Interviewer: What chemical problem does this site pose?

Designer: The target, a sigma factor from an unclassified Paenibacillus, presents helices on which hydrophobic side chains lie among charged ones. A nanobody must cover the greasy surface without leaving charges buried and unpaired. Every structure and outcome here is computed, and no binding has been measured.

Interviewer: The target sequence is: MNEMDIKPWLIRMSQGDEEAFRAVYDLTRDQAYGLIYYLAPNKQEVPDIMSEVYIELIKSLDNYEQGQKFSSWFNGLIIRQVRNWKRKSWLAKESYAGKGEGSIFRTASFGVGRSSIPPE

The starting nanobody is: EVQLVESGGGLVQAGGSLRLSCAASGSISFFILPRWYRQAPGKQRELVASIFFDDTTSYVDSVKGRFTISRDNAENTLYLQMNSLKPEDTAVYYCWDYGFGLRGKDYWGQGTQVTVSS

Predicted complex (target, then binder):
Amino acid sequence: MNEMDIKPWLIRMSQGDEEAFRAVYDLTRDQAYGLIYYLAPNKQEVPDIMSEVYIELIKSLDNYEQGQKFSSWFNGLIIRQVRNWKRKSWLAKESYAGKGEGSIFRTASFGVGRSSIPPE
Amino acid sequence: EVQLVESGGGLVQAGGSLRLSCAASGSISFFILPRWYRQAPGKQRELVASIFFDDTTSYVDSVKGRFTISRDNAENTLYLQMNSLKPEDTAVYYCWDYGFGLRGKDYWGQGTQVTVSS
């Protein structure tokens, strides 16, 4: 990513400029895709995680300080979104797993969930 | 002010097809990160389909191979082609876009009812 090319677009994007968002997307999509693909547990989820990353970018851009390298700040955002995605996917799978595994006690399921699937 | 207006819902027999449309109005196109959601009675709203800036698409597992999201930039319109409809697809379908602008940046349509009879 060329830091000099993106900064004028980031300013316009923070002001609600749709054309600026399109420019920022074009300048950042390869970085986002590459890091998400590397980190994602299921490669079929990469497009969904990409969407979540750009929603969060729009929400969080006001927190970006112009003296900071955008590529580094954006990597941090991406990593957090992948982590959040993994947590949500795990919770959704757990809530739909209706067969015999769960314990109603947090420590028994959680603690026994941590010990009800004996890893040793 | 941007408004999203859905159309194309209705009553259809199982196995049938419907095409939903969502027209964006206002000053400028806002289909930046468009999605279709649906909400069945008594259930939470769920994501059905999304299409990204590069035309990459994603679908919930229950509709893969049956539903197709698309957009027409010239008409400023988002579509959901729904084939092989099942009673379980009965819901109010909403288009959604997360655009730029003022507080409350997401935009929702009013919804269109889809009812699939067996």

Numbering is sequential along each chain, not by an antibody scheme, and all edits are to the binder. What does F30M do, in CDR1?

Designer: F30 only grazes target E18. The edit is predicted to be neutral, so the parent sequence, the best design so far, stays. The variant has no reliable pose to interpret.

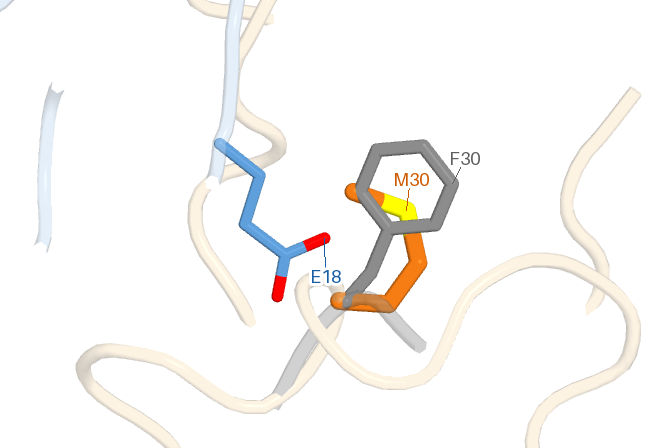
F30M overlaid on the earlier pose near target E18, with the old side chain gray, the new one orange and the target blue. Here and below, any dashes link polar atoms that lie close in one sampled model; the text follows the consensus of the predictions, so the two can differ.

Interviewer: And F30M with I32V?

Designer: F30 skims target E18, while I32 rests against target E18 and F21. This too is predicted to be neutral. The pose shifts, M30 finds no steady partner, and V32 keeps both contacts, so a smaller branched side chain seems adequate here.

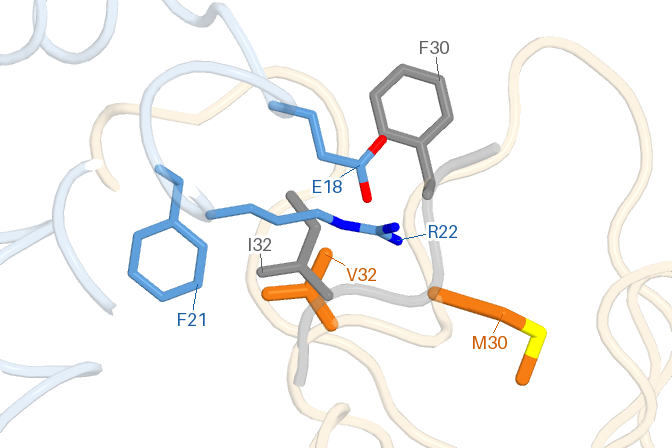
I32V and F30M beside target E18, F21 and R22.

Interviewer: What about F31R with Y98F?

Designer: F31 in CDR1 has no lasting contact, and Y98 in CDR3 lies against target I55, I58 and K59. The modelled interface improves, and this becomes the parent sequence. In a shifted pose, R31 forms a salt bridge with target E18, F98 keeps both isoleucines, and binder L33 gains target S51. Charge pairing may help, as may removing a hydroxyl near hydrophobic surface, but neither edit is isolated.

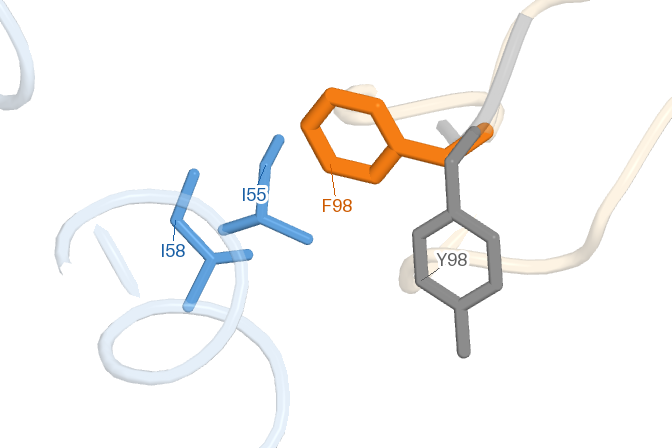
Y98F by target I55 and I58, with the old binder overlaid on the new pose.

Interviewer: How do F30M, I32V and G99D fare together?

Designer: I32 touches target F21, while F30 and CDR3's G99 have no steady partners. The design is expected to hurt. V32 keeps its contact and the other two gain none, but the pose moves and binder S29 loses its hydrogen bond to target E18, a possible cause.

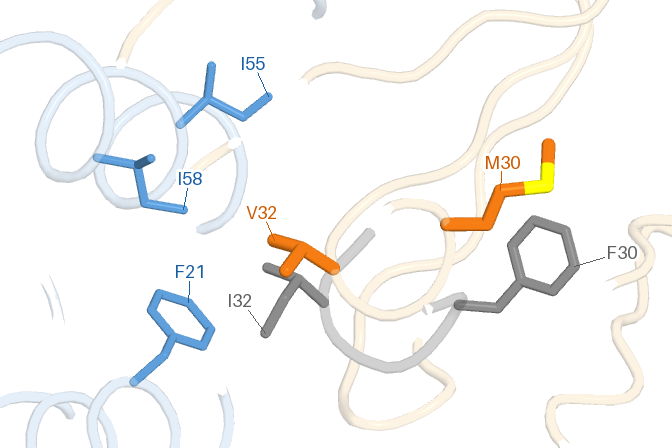
I32V and F30M with target F21, I55 and I58.

Interviewer: What happens with F53K and F100L?

Designer: F53 in CDR2 covers target F21, R22 and Y25. F100 in CDR3 nestles among target M13, G16, D17, E18, F21 and I58. The pair is predicted to be strongly deleterious. No dependable pose emerges, though losing two broad rings plausibly costs much packing.

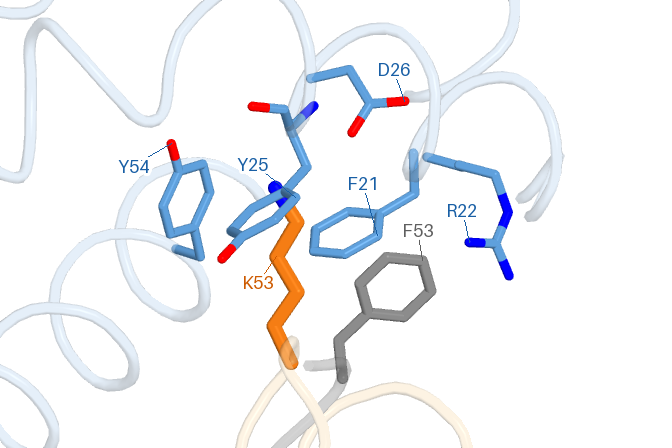
F53K overlaid on the earlier pose near target F21, R22 and Y25.

Interviewer: And S29R with R31H, in CDR1?

Designer: Both old residues engage target E18, S29 by a hydrogen bond and R31 by a salt bridge. The design is expected to reduce affinity sharply. Its pose is uncertain, but histidine, shorter and mostly uncharged, probably replaces arginine poorly, and arginine may not fit in serine's place.

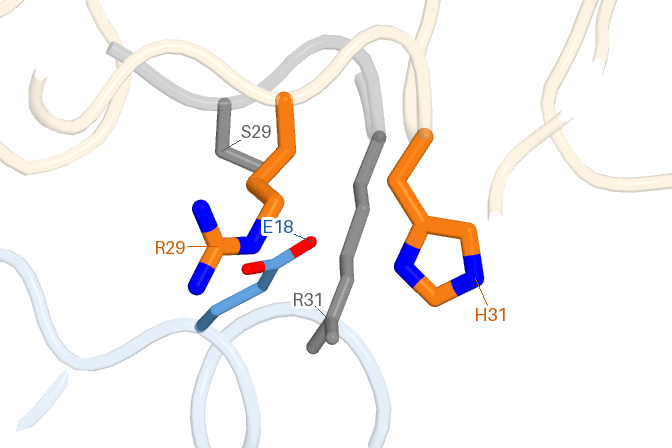
R31H and S29R near target E18.

Interviewer: What about S58P with G104F?

Designer: S58 in CDR2 hydrogen-bonds to target D48, and G104 in CDR3 brushes target K59. This is expected to hurt badly, and the binder cannot be placed reliably. Proline lacks serine's hydroxyl, and either edit could strain the backbone.

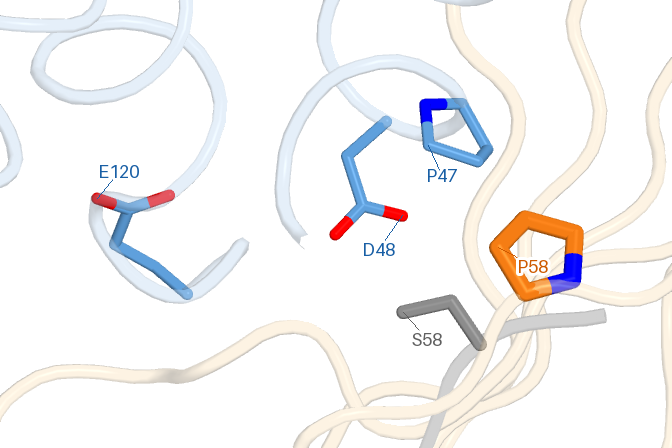
S58P beside target P47, D48 and E120.

Interviewer: How about L33Q with F53L?

Designer: L33 in CDR1 sits against target S51 and I55, and F53 against target F21, R22 and Y25. The modelled interface deteriorates greatly, leaving no trustworthy pose. A polar amide on hydrophobic surface, the missing ring, or both could be responsible.

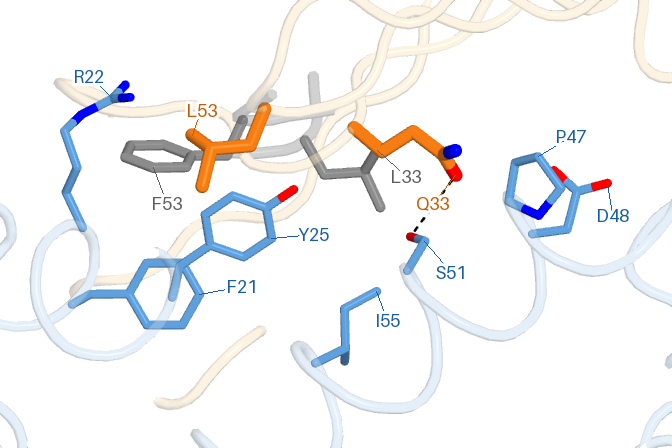
F53L and L33Q with target F21, R22, Y25, S51 and I55.

Interviewer: And S58D with D106L?

Designer: S58 bonds to target D48, while D106 in CDR3 just reaches target K59. The pair is predicted to be highly deleterious. The new contacts are unresolved, but an aspartate facing target D48 would plausibly be repelled, and leucine gives up any attraction to the lysine.

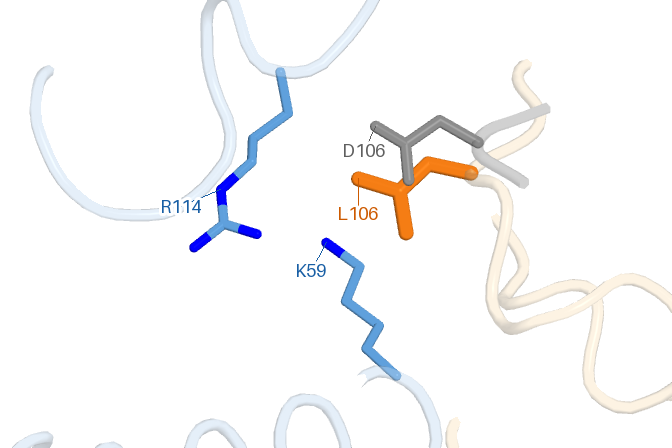
D106L near target K59 and R114.

Interviewer: What comes of I32V, G99D and R103G?

Designer: I32 contacts target F21, G99 has no steady partner, and R103 in CDR3 forms a salt bridge with target D62. The combination is expected to reduce affinity greatly. Glycine cannot keep that bridge, but with three edits and no clear pose, the cause stays open.

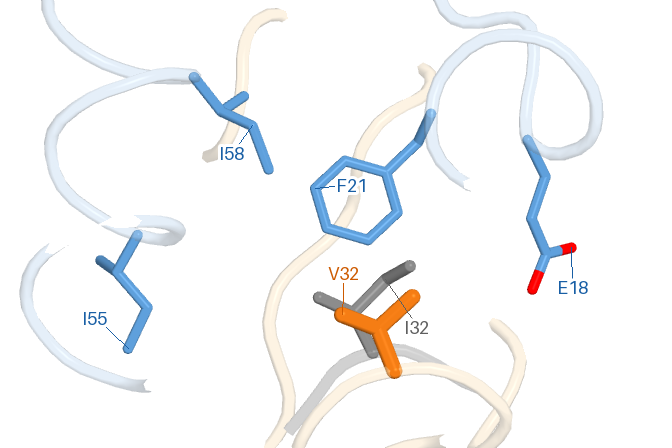
I32V among target E18, F21, I55 and I58.

Interviewer: And F30M, P34M and R103G?

Designer: F30 and P34 in CDR1 make no stable contact, and R103 pairs with target D62. This design is predicted to be beneficial, and all three edits enter the parent sequence. The pose shifts and M30 settles onto target E18 and F21, while M34 and G103 have no steady partners. Binder S29 and R31 lose their bonds to target E18, so neither arginine's salt bridge appears essential. Replacing proline may let the loop reposition M30, though the credit cannot be divided.

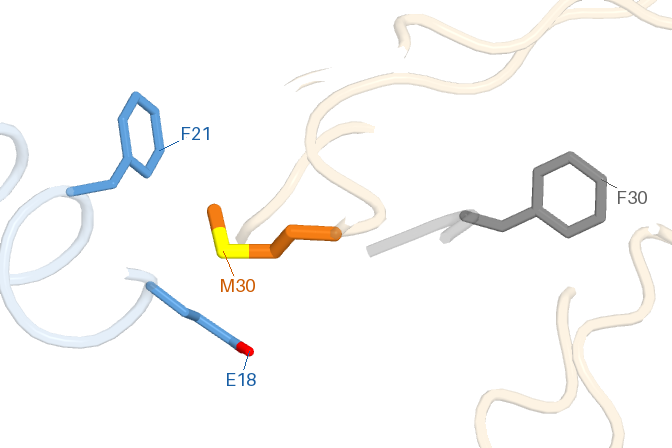
F30M by target E18 and F21, with the old binder overlaid on the new pose.

Interviewer: What does G99D do alone?

Designer: G99 still has no steady target contact. The edit is expected to enhance affinity greatly, and it joins the parent sequence. D99 has no steady contact either, but binder S29 regains its bond to target E18, and M30 takes over target R22 from F53. The contacts do not fully explain so large a gain. An effect on loop shape is possible, but it would have to depend on context, since both earlier designs containing G99D lose ground.

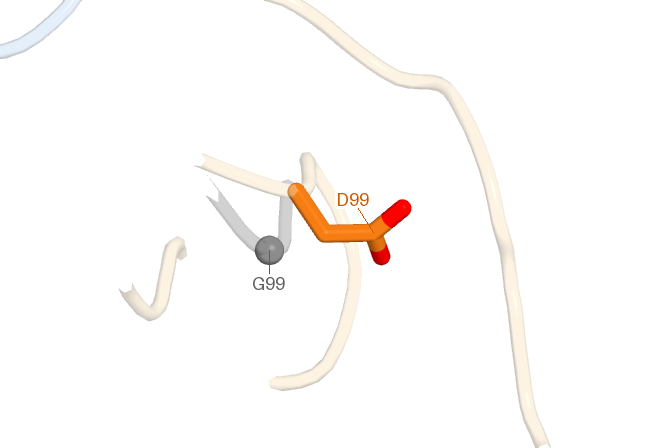
G99D with the old binder overlaid on the new pose and no target residue close enough to draw.

Interviewer: How do S29G, F52W and D106E fare?

Designer: S29 bonds to target E18, F52 in CDR2 meets target Y25, S51 and Y54, and D106 has no steady partner. The modelled interface deteriorates markedly. G29 loses the hydrogen bond, and both W52 and binder D54 lose target Y25, perhaps because tryptophan is too bulky. A new salt bridge from E106 to target K59 does not compensate.

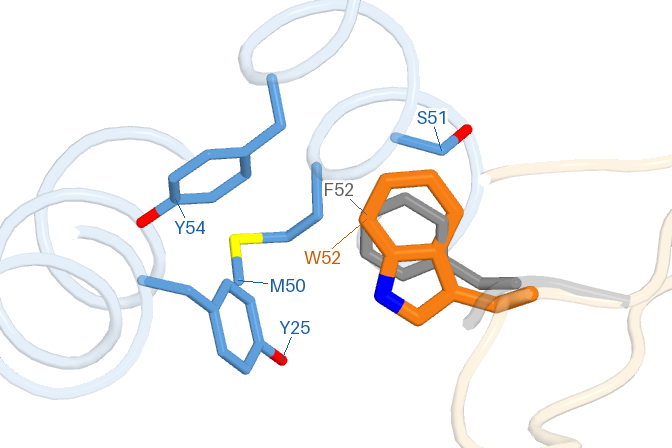
F52W among target Y25, M50, S51 and Y54.

Interviewer: What about D54E with F100Y?

Designer: D54 in CDR2 hydrogen-bonds to target Y25, and F100 occupies the patch around target M13, F21 and I58. These edits are expected to hurt severely. The binder adopts a different pose, with E54 unpartnered and Y100 against target F21 and Y25, bonding to the latter through a backbone atom. Even an added methylene or hydroxyl may be too much for the original fit.

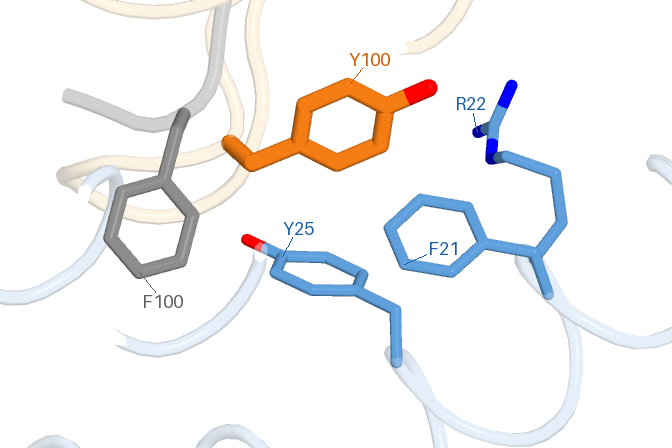
F100Y by target F21, R22 and Y25, with the old binder overlaid on the new pose.

Interviewer: And S29H with F53A?

Designer: S29 bonds to target E18, and F53 leans on target F21 and Y25. The design is predicted to be strongly deleterious. In a different pose, H29 has no steady contact and A53 merely grazes target I55. The lost hydroxyl and ring probably help orient the binder.

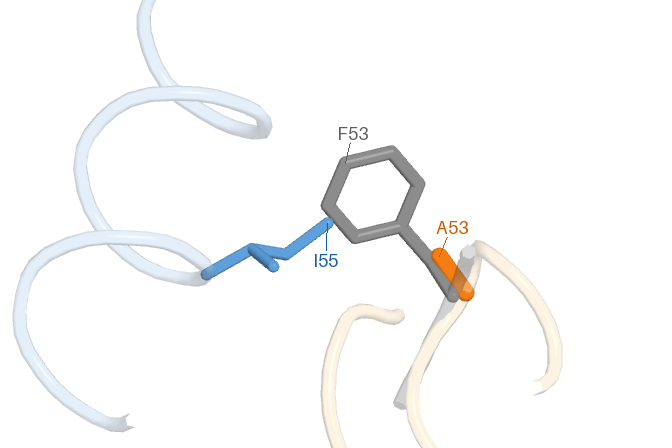
F53A near target I55, with the old binder overlaid on the new pose.

Interviewer: What happens with S50T and G103Y?

Designer: S50 in CDR2 lightly touches target D48, as G103 does target I58 and K59. The pair is expected to reduce affinity. The pose shifts and both contacts stay glancing, although Y103 also brushes target D62. The added bulk seems to buy little, but the contacts give no clear reason for the decline.

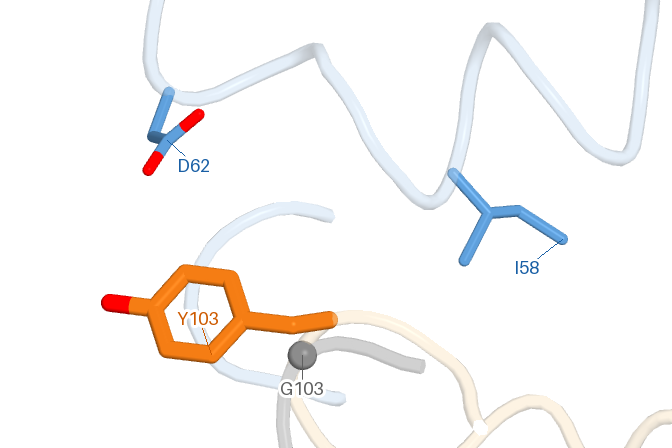
G103Y beside target I58 and D62.

Interviewer: How about I32V, F98L and F100Q?

Designer: I32 touches target F21 and I58, F98 covers target I55, I58 and K59, and F100 fills its patch beside target F21. The modelled interface deteriorates substantially. In a shifted pose, V32 keeps its partners, but L98 retains only target I55. Q100 hydrogen-bonds to the backbone of target M13 yet loses target D17, E18 and F21. Reduced aromatic packing is the likely cost.

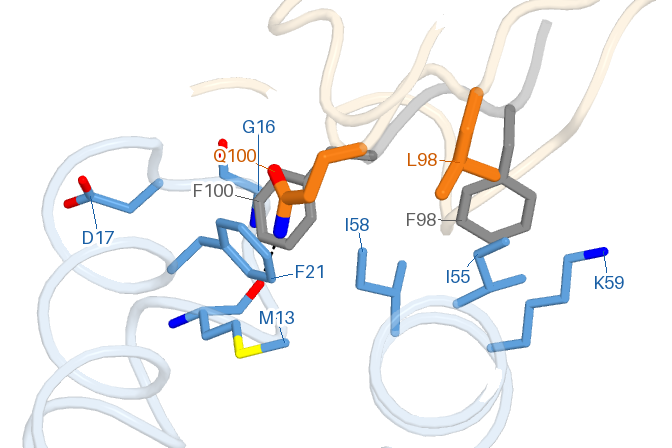
F100Q and F98L with target M13, G16, F21, I55, I58 and K59.

Interviewer: Which design is best overall?

Designer: The one carrying F30M, F31R, P34M, Y98F, G99D and R103G. Its interface is confidently modelled, and together the edits are expected to enhance affinity greatly over the start.

Its sequence is: EVQLVESGGGLVQAGGSLRLSCAASGSISMRILMRWYRQAPGKQRELVASIFFDDTTSYVDSVKGRFTISRDNAENTLYLQMNSLKPEDTAVYYCWDFDFGLGGKDYWGQGTQVTVSS

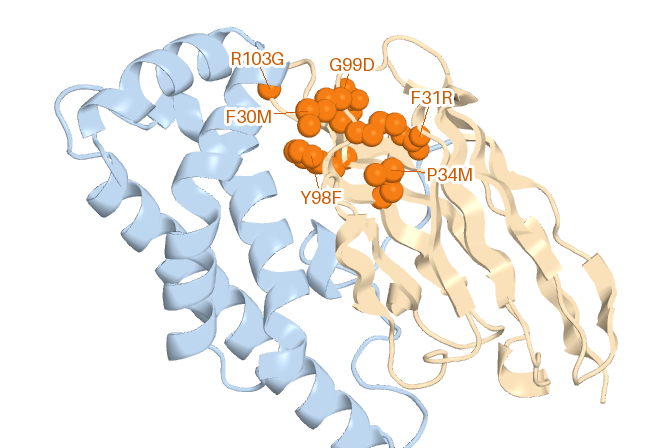
The final complex, with the target pale blue, the binder pale orange and side chains that differ from the start as orange spheres.

Interviewer: What does this target want from a binder?

Designer: The predictions favor a hydrophobic core rich in phenylalanine: binder F52 and F53 around target Y25, F98 on target I55 and I58, and F100 among target M13, F21 and I58. Binder M30, I32, L33 and W96 extend that cover. Around it they favor short hydrogen-bonding side chains, with binder S29, D54 and S58 meeting target E18, Y25 and D48 respectively, while binder R35 pairs with target E52. Aspartate at binder position 99 is favored without direct contact, but that gain appears only in the background containing M30, M34 and G103.

They disfavor shrinking or enlarging those phenylalanines, making the core polar, or replacing those short polar residues, though this evidence comes from combined edits. An extra salt bridge at the edge is not predicted to make up for disturbing that arrangement.